Student: What stands out on this target's surface is a phenylalanine in the loop near its C-terminal end, a large greasy ring that a binder could cover. The target is a rhodanese-like domain-containing protein from Eubacteriales, and the binder is a 67-residue minibinder. Here are the two chains.
Target sequence: MFDLISISEAIKRSYDSEGLLVDVRSEEVFKKGHLPMAVNLPFEEIMNEKFDIEAIEKDFNIEKEQPVFLYCDTGSTSMLAAKKLDSVGIHAYSVVGGIMFYKGYLEKEKNDLWTMVRTS
Starting binder sequence: QTLLEKVKNFRKNYVPKGDKDGQRYVKLFIRDLKKAKPEDIPDFARMFKRGVKENFGDEEFLRKFDQ

A model of the two together, with the target as the first chain:
Amino acid sequence: MFDLISISEAIKRSYDSEGLLVDVRSEEVFKKGHLPMAVNLPFEEIMNEKFDIEAIEKDFNIEKEQPVFLYCDTGSTSMLAAKKLDSVGIHAYSVVGGIMFYKGYLEKEKNDLWTMVRTS
Amino acid sequence: QTLLEKVKNFRKNYVPKGDKDGQRYVKLFIRDLKKAKPEDIPDFARMFKRGVKENFGDEEFLRKFDQ
């Protein structure tokens, strides 16, 4: 059974290298602002029938016993994704309330300086 | 009472209209809950209870949730 975790605890454990924050939102949304240290693995890739857990574990350097803390905007889609990952042997948590109530720092794709200069 | 009815009641009676983040969160939760498969409803319920505790702190509502 997948589990639930608060956003503050997920961030703390990720900072302490006790788990991996995973943003299941689209790449576009992720690039505009995501939790520090989070990696992006969109929900539709997780739910794909051809989802290859071994390839994902390799790409993200996920150790078998390392938990993943999945989040989205509200927690609903990350909950379904956590349920899927739990079914294939990943220790998955869904972040309660998603990123909706988070008021801290968000990492952005630091849109290269050329992009910032052009839009300024 | 269905989970959907409990969540709508929470929004009406426990989420201030000026709490824009809270209103948006519950609105989107309701939208997703309406699409939920029956087998996922218990998981939505567990998540909603935890979310109320962590993000709203409405102990009165939580005590009544399981009745």
How does the starting design use that ring?

Tutor: The ring is the target's F101, and four binder residues touch it: D21 and Y25 from helix 2, N55 and F56 from helix 3. Around it, the binder's D21 pairs with the target's K103, and its D40 and D43 pair with the target's K83. The binder's M47 sits over the target's L4, G75 and M79, while its R46 reaches the target's F2, D3 and L4. Nobody has measured affinity for any of these designs; the structures and the binding verdicts alike are computed predictions.

Student: The first variant carries three mutations, D21V, Y25S and D32Q. D21 touches the target's F101 and pairs with K103, Y25 covers T74, G97 and F101, and D32 hydrogen-bonds to S76. How does it fare?

Tutor: It underperforms the starting design in silico, so the start remains the running best. V21 touches the target's M100 and F101 but cannot pair with K103, S25 keeps only F101, and Q32 still touches S76 without the hydrogen bond. Losing a charge pair, an aromatic ring and a hydrogen bond together plausibly explains the drop, though the shares can't be separated.

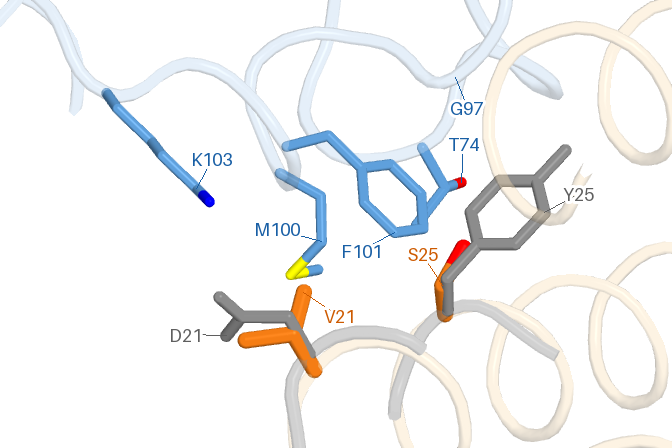
Y25S and D21V near the target's T74, G97, M100, F101 and K103, with the old side chains in gray, the new ones in orange and the target's residues in blue. Here and below, any dashes link polar atoms that lie close in one sampled model; the text follows the consensus of the predictions, so the two can differ.

Student: Now Y25N alone, on the starting design. The tyrosine lies against the target's T74, G97 and F101. Does a small polar side chain do there?

Tutor: It is predicted to be harmless, about level with the running best, and it isn't carried forward. N25 still touches F101, and its side chain hydrogen-bonds to the backbone of the target's G97. That new polar contact may make up for the lost ring.

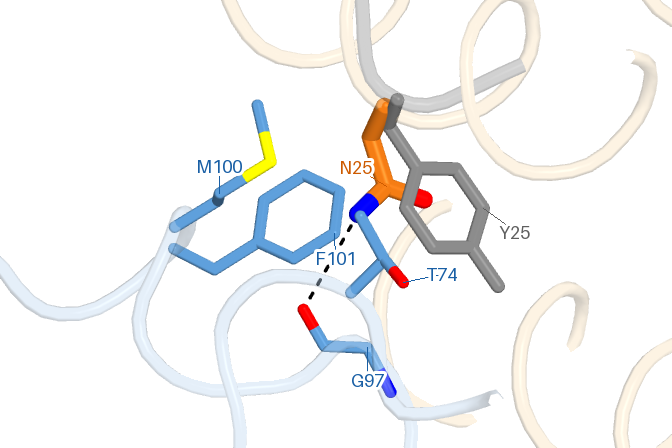
Y25N beside the target's T74, G97, M100 and F101.

Student: Next come D21L, R24I and M47A together. D21 has its contact with the target's F101 and its salt bridge to K103, R24 lies on M100, and M47 covers L4, G75 and M79.

Tutor: No real change is predicted, and the start stays in place. L21 touches M100 and F101, I24 only grazes M100, and A47 has just faint contact with L4, M79 and V96. Greasy contact at position 21 may offset the lost charge pair, but with three mutations that stays a guess. At least this combination tolerates a much smaller residue at 47.

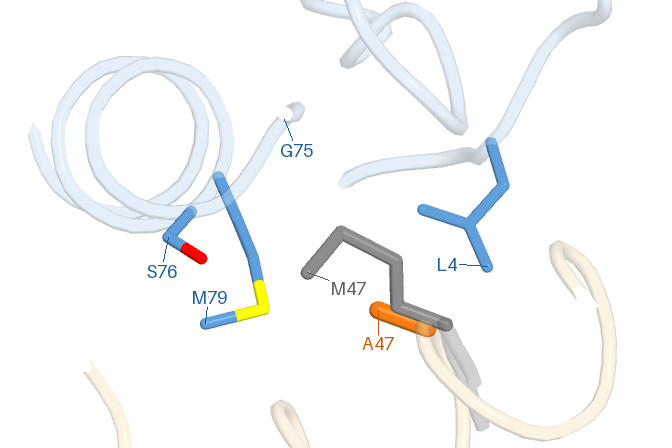
M47A near the target's L4, G75, S76 and M79.

Student: D40I swaps a charge for a greasy branched side chain. D40 forms a salt bridge with the target's K83. What becomes of the binding prediction?

Tutor: It holds steady, neither gain nor loss, and the mutation is not kept. I40 rests on the target's L80 and on K83 itself. Greasy contact probably stands in for the lost charge pair.

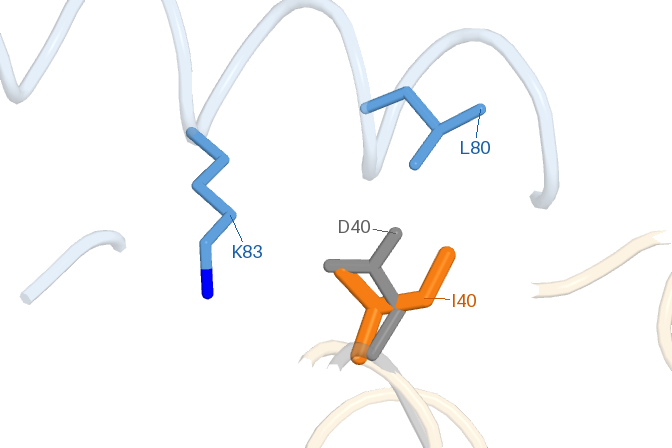
D40I facing the target's L80 and K83.

Student: Another trio goes onto the starting design: Y25N again, with D43T and F56V. Y25 has the contacts we've covered, D43 touches the target's F2 and M79 and pairs with K83, and F56 lies on F101.

Tutor: This is a large predicted loss, and the start stays the running best. The model can't place this variant reliably, so there are no new contacts to interpret. Since Y25N alone is harmless, suspicion falls on D43T, F56V or the combination. A lost charge and a lost ring are plausible culprits, but nothing here separates them.

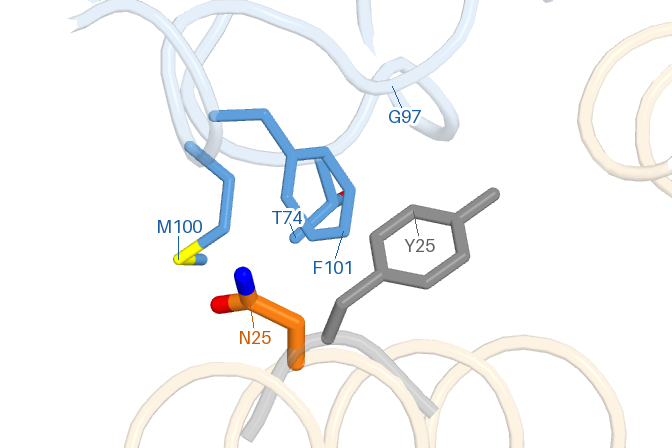
Y25N laid onto the earlier design's pose, near the target's T74, G97, M100 and F101.

Student: R24L comes by itself. The arginine lies against the target's M100. Does its charge matter?

Tutor: Apparently not: the variant ties with the running best, which is left unchanged. L24 touches M100 just as the arginine does. One greasy side chain against another is a natural match, and that likely covers for the missing charge.

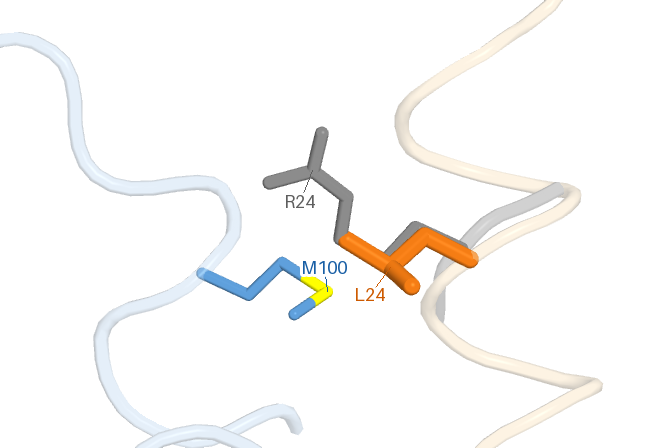
R24L against the target's M100.

Student: Then D40A, R50K and N55D, all at once. D40 pairs with the target's K83, R50 lies on L4 and V96, and N55 touches F101.

Tutor: The variant falls far behind the running best in silico, and none of the three is kept. A40 makes no lasting contact with the target, K50 touches L4, I5 and V96, and D55 still touches F101. Losing the link to K83 may contribute, as may a negative charge against the F101 ring. The contacts alone don't account for so large a drop.

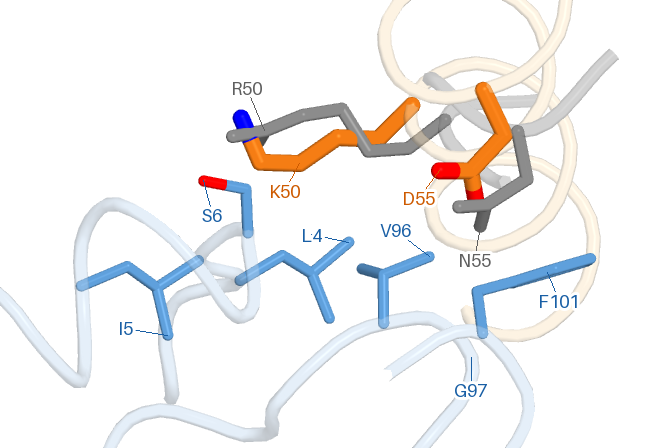
R50K and N55D near the target's L4, I5, S6, V96, G97 and F101.

Student: What about bulk? D40W, R46W and R50Y bring in three large rings. D40 pairs with the target's K83; R46 bonds to the backbone of F2, pairs with D3 and touches L4; R50 covers L4 and V96.

Tutor: Together they are predicted to be harmful, a plain loss, so the start holds. W40 moves onto the target's F43, M47 and L80, W46 onto M79, while Y50 keeps L4 and V96. The rings find greasy partners, but the polar links to F2, D3 and K83 are gone, which probably costs more than the rings return.

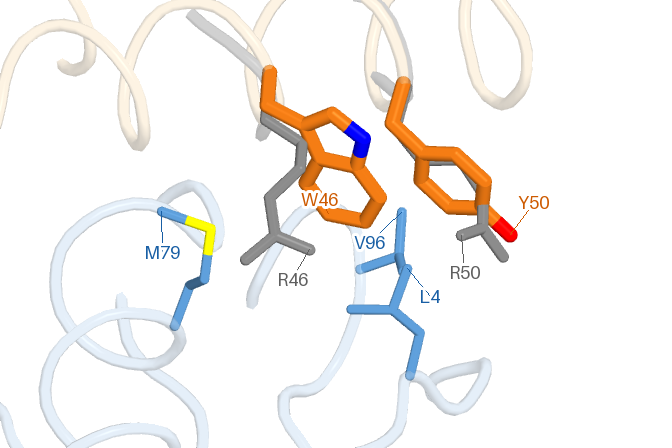
R46W and R50Y near the target's L4, M79 and V96, with the old binder laid onto the new pose.

Student: The next trio is M47E, E54R and K64H. The binder's M47 covers the target's L4, G75 and M79, E54 touches S6, and K64 has no steady contact with the target.

Tutor: This variant outperforms the start in silico, so all three mutations are carried forward in a new running best. E47 touches G75, and its side chain hydrogen-bonds to the backbone of G97. R54 lies only loosely near S6, I7, S8 and V96, and H64 touches nothing on the target. The new hydrogen bond is an attractive explanation, but no single mutation can claim the gain.

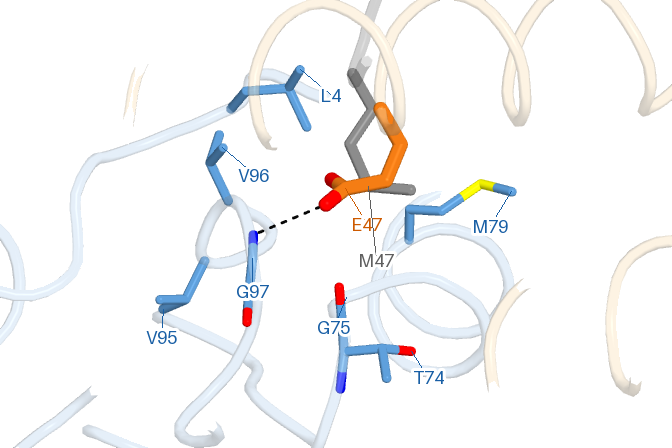
M47E near the target's L4, T74, G75, M79, V95, V96 and G97.

Student: On that new running best, N55S is tried alone. N55 touches the target's F101. Is serine close enough?

Tutor: It is predicted to be harmful, a plain loss, and N55 stays. S55 still touches F101, so the contacts don't really explain the result. Serine is smaller than asparagine and may simply cover less of the ring.

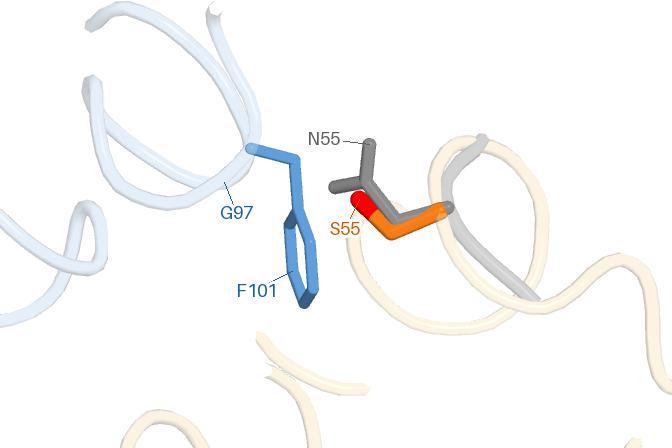
N55S beside the target's G97 and F101.

Student: E47L puts a greasy residue back at 47. E47 touches the target's G75 and hydrogen-bonds to the backbone of G97. Does losing that bond hurt?

Tutor: The prediction barely moves, and E47 is retained. L47 touches the target's S76, M79 and V96 instead. Greasy contact seems able to replace the hydrogen bond, so that bond is helpful at most, not essential.

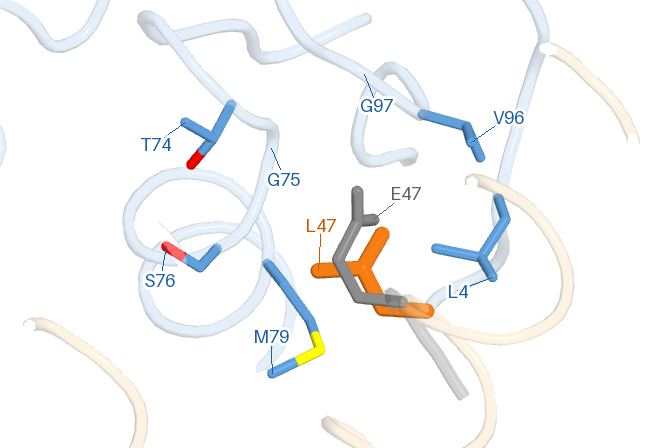
E47L near the target's L4, T74, G75, S76, M79, V96 and G97.

Student: Now R24F, Y25M and E47R together. R24 lies on the target's M100, Y25 on T74, G97 and F101, and E47 on G75 with its bond to G97.

Tutor: A large predicted loss; the running best is unchanged. The model gives no dependable placement, so there are no new contacts to read. Reversing the charge at 47 is one possible cause, but this variant alone can't single it out.

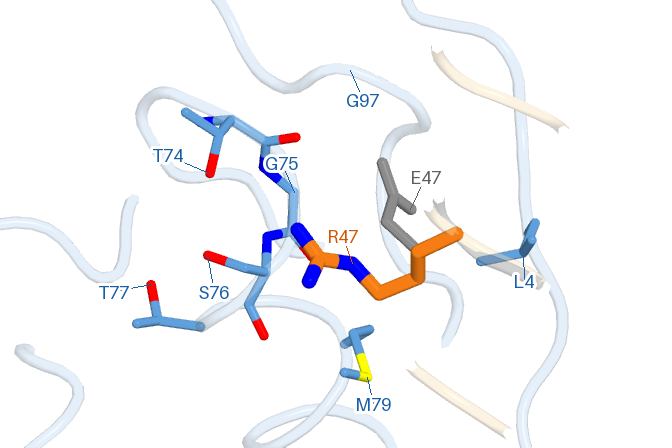
E47R laid onto the earlier design's pose, near the target's L4, T74, G75, S76, T77, M79 and G97.

Student: R24M returns to position 24 by itself. R24 touches the target's M100. Would methionine do the same job?

Tutor: Yes, as far as the prediction goes: it matches the running best without beating it, so R24 remains. M24 touches M100 too. As with leucine, a flexible greasy side chain suits a greasy partner.

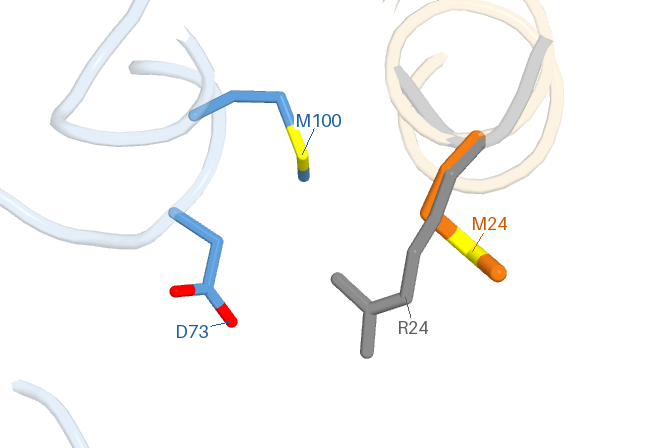
R24M near the target's D73 and M100.

Student: E47K changes one residue and reverses its charge. E47 has its contact with the target's G75 and its hydrogen bond to the backbone of G97.

Tutor: This single mutation falls far short of the running best in silico, and E47 stays. The modelled complex is no longer trustworthy, so no new contacts can be named. Leucine is harmless here, so losing the glutamate's bond can't be the whole story; the positive charge itself is the likelier problem.

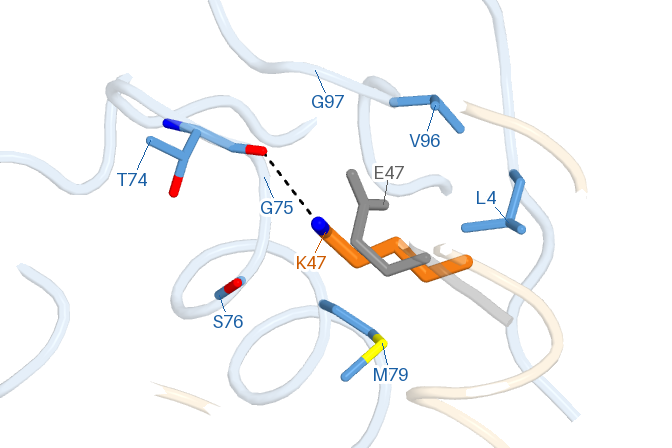
E47K near the target's L4, T74, G75, S76, M79, V96 and G97.

Student: D58A lies in a loop of the binder, and D58 has no steady contact with the target. Can it matter at all?

Tutor: It is predicted to be helpful, a plain gain, and A58 joins the running best. A58 doesn't touch the target either. The one change at the interface is that the binder's Y25 now also reaches M100, which hardly explains the gain. An effect within the binder is possible, but the contacts can't show it.

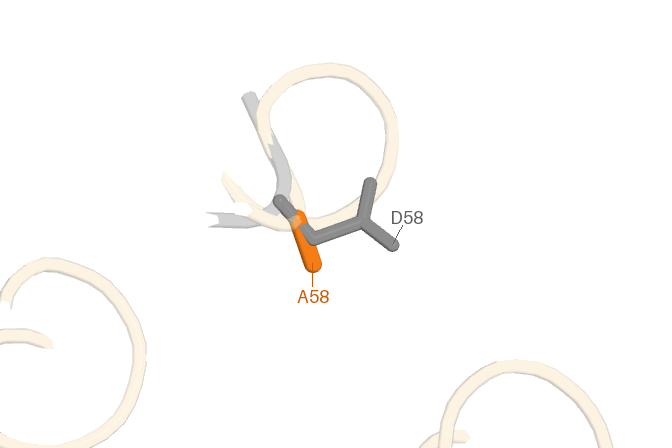
D58A in a binder loop, with no target residue close enough to be drawn.

Student: On this updated design, D32Y, E47K and R50I are combined. D32 hydrogen-bonds to the target's S76, E47 touches G75 and bonds to G97, and R50 lies on L4 and V96.

Tutor: The predicted loss is large, and nothing is carried forward. Again the model finds no reliable placement. E47K alone does similar damage on the previous running best, so it may suffice here; D32Y and R50I can't be judged.

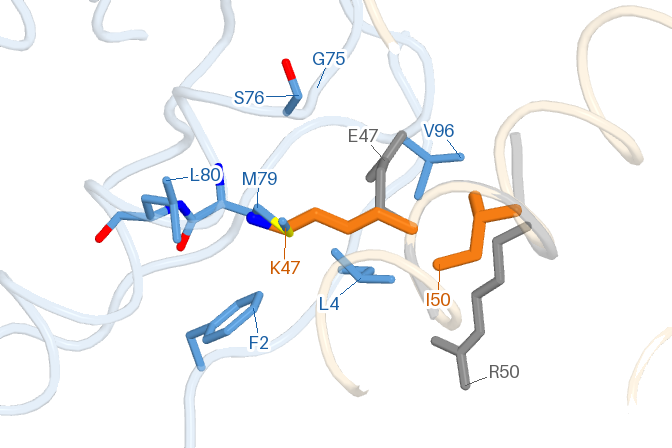
E47K and R50I laid onto the earlier design's pose, near the target's F2, L4, G75, S76, M79, L80 and V96.

Student: And P16D, Y25F and G51A? P16 touches nothing steadily, Y25 covers the target's T74, M100 and F101, and G51 only brushes V96.

Tutor: Together they are predicted to be harmless, level with the running best, which stays as it is. F25 keeps all three of the tyrosine's partners and adds G97, D16 makes no contact, and A51 brushes V96 and G97. The ring probably does most of the work at 25, with the hydroxyl dispensable.

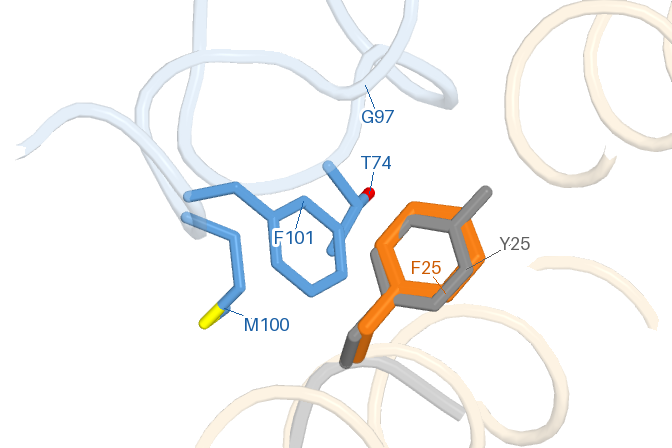
Y25F near the target's T74, G97, M100 and F101.

Student: So which design comes out on top?

Tutor: The one carrying M47E, E54R, K64H and D58A, predicted to be far better than the start.
Final binder sequence: QTLLEKVKNFRKNYVPKGDKDGQRYVKLFIRDLKKAKPEDIPDFAREFKRGVKRNFGAEEFLRHFDQ

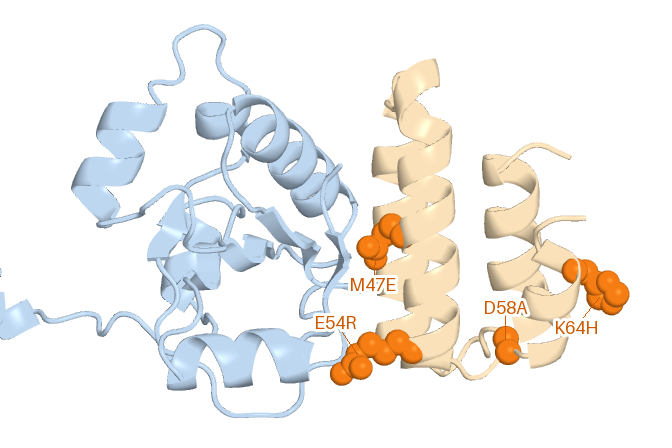
The whole final complex, with the target in pale blue, the binder in pale orange and the side chains that differ from the start as orange spheres.

Student: What does this target want from a binder?

Tutor: The predictions favor two binder helices that pair greasy contact with well-placed charge. Around the target's F101, they favor keeping N55, since serine alone costs something, and probably F56, which is only tested in a failing trio. Position 25 is flexible: tyrosine and asparagine both serve, and phenylalanine does in company. Position 24 needs only something that lies on M100, and arginine, leucine and methionine are interchangeable.

Near the target's K83, a negative charge at 40 suits, but isoleucine does equally well by resting on L80. D43 also pairs with K83 and is best left alone, though its one replacement comes in a mixed variant. The same caution covers D32 at S76, R46 at F2 and L4, and R50 at L4 and V96: every variant that changes them loses, but always with other mutations.

Position 47 gives the clearest warning. Glutamate or a greasy residue is acceptable beside G75 and G97, while lysine alone is predicted to be very harmful, and arginine fails in company. Avoid positive charge there. And D58A is a reminder that a residue touching nothing on the target can still shift the prediction.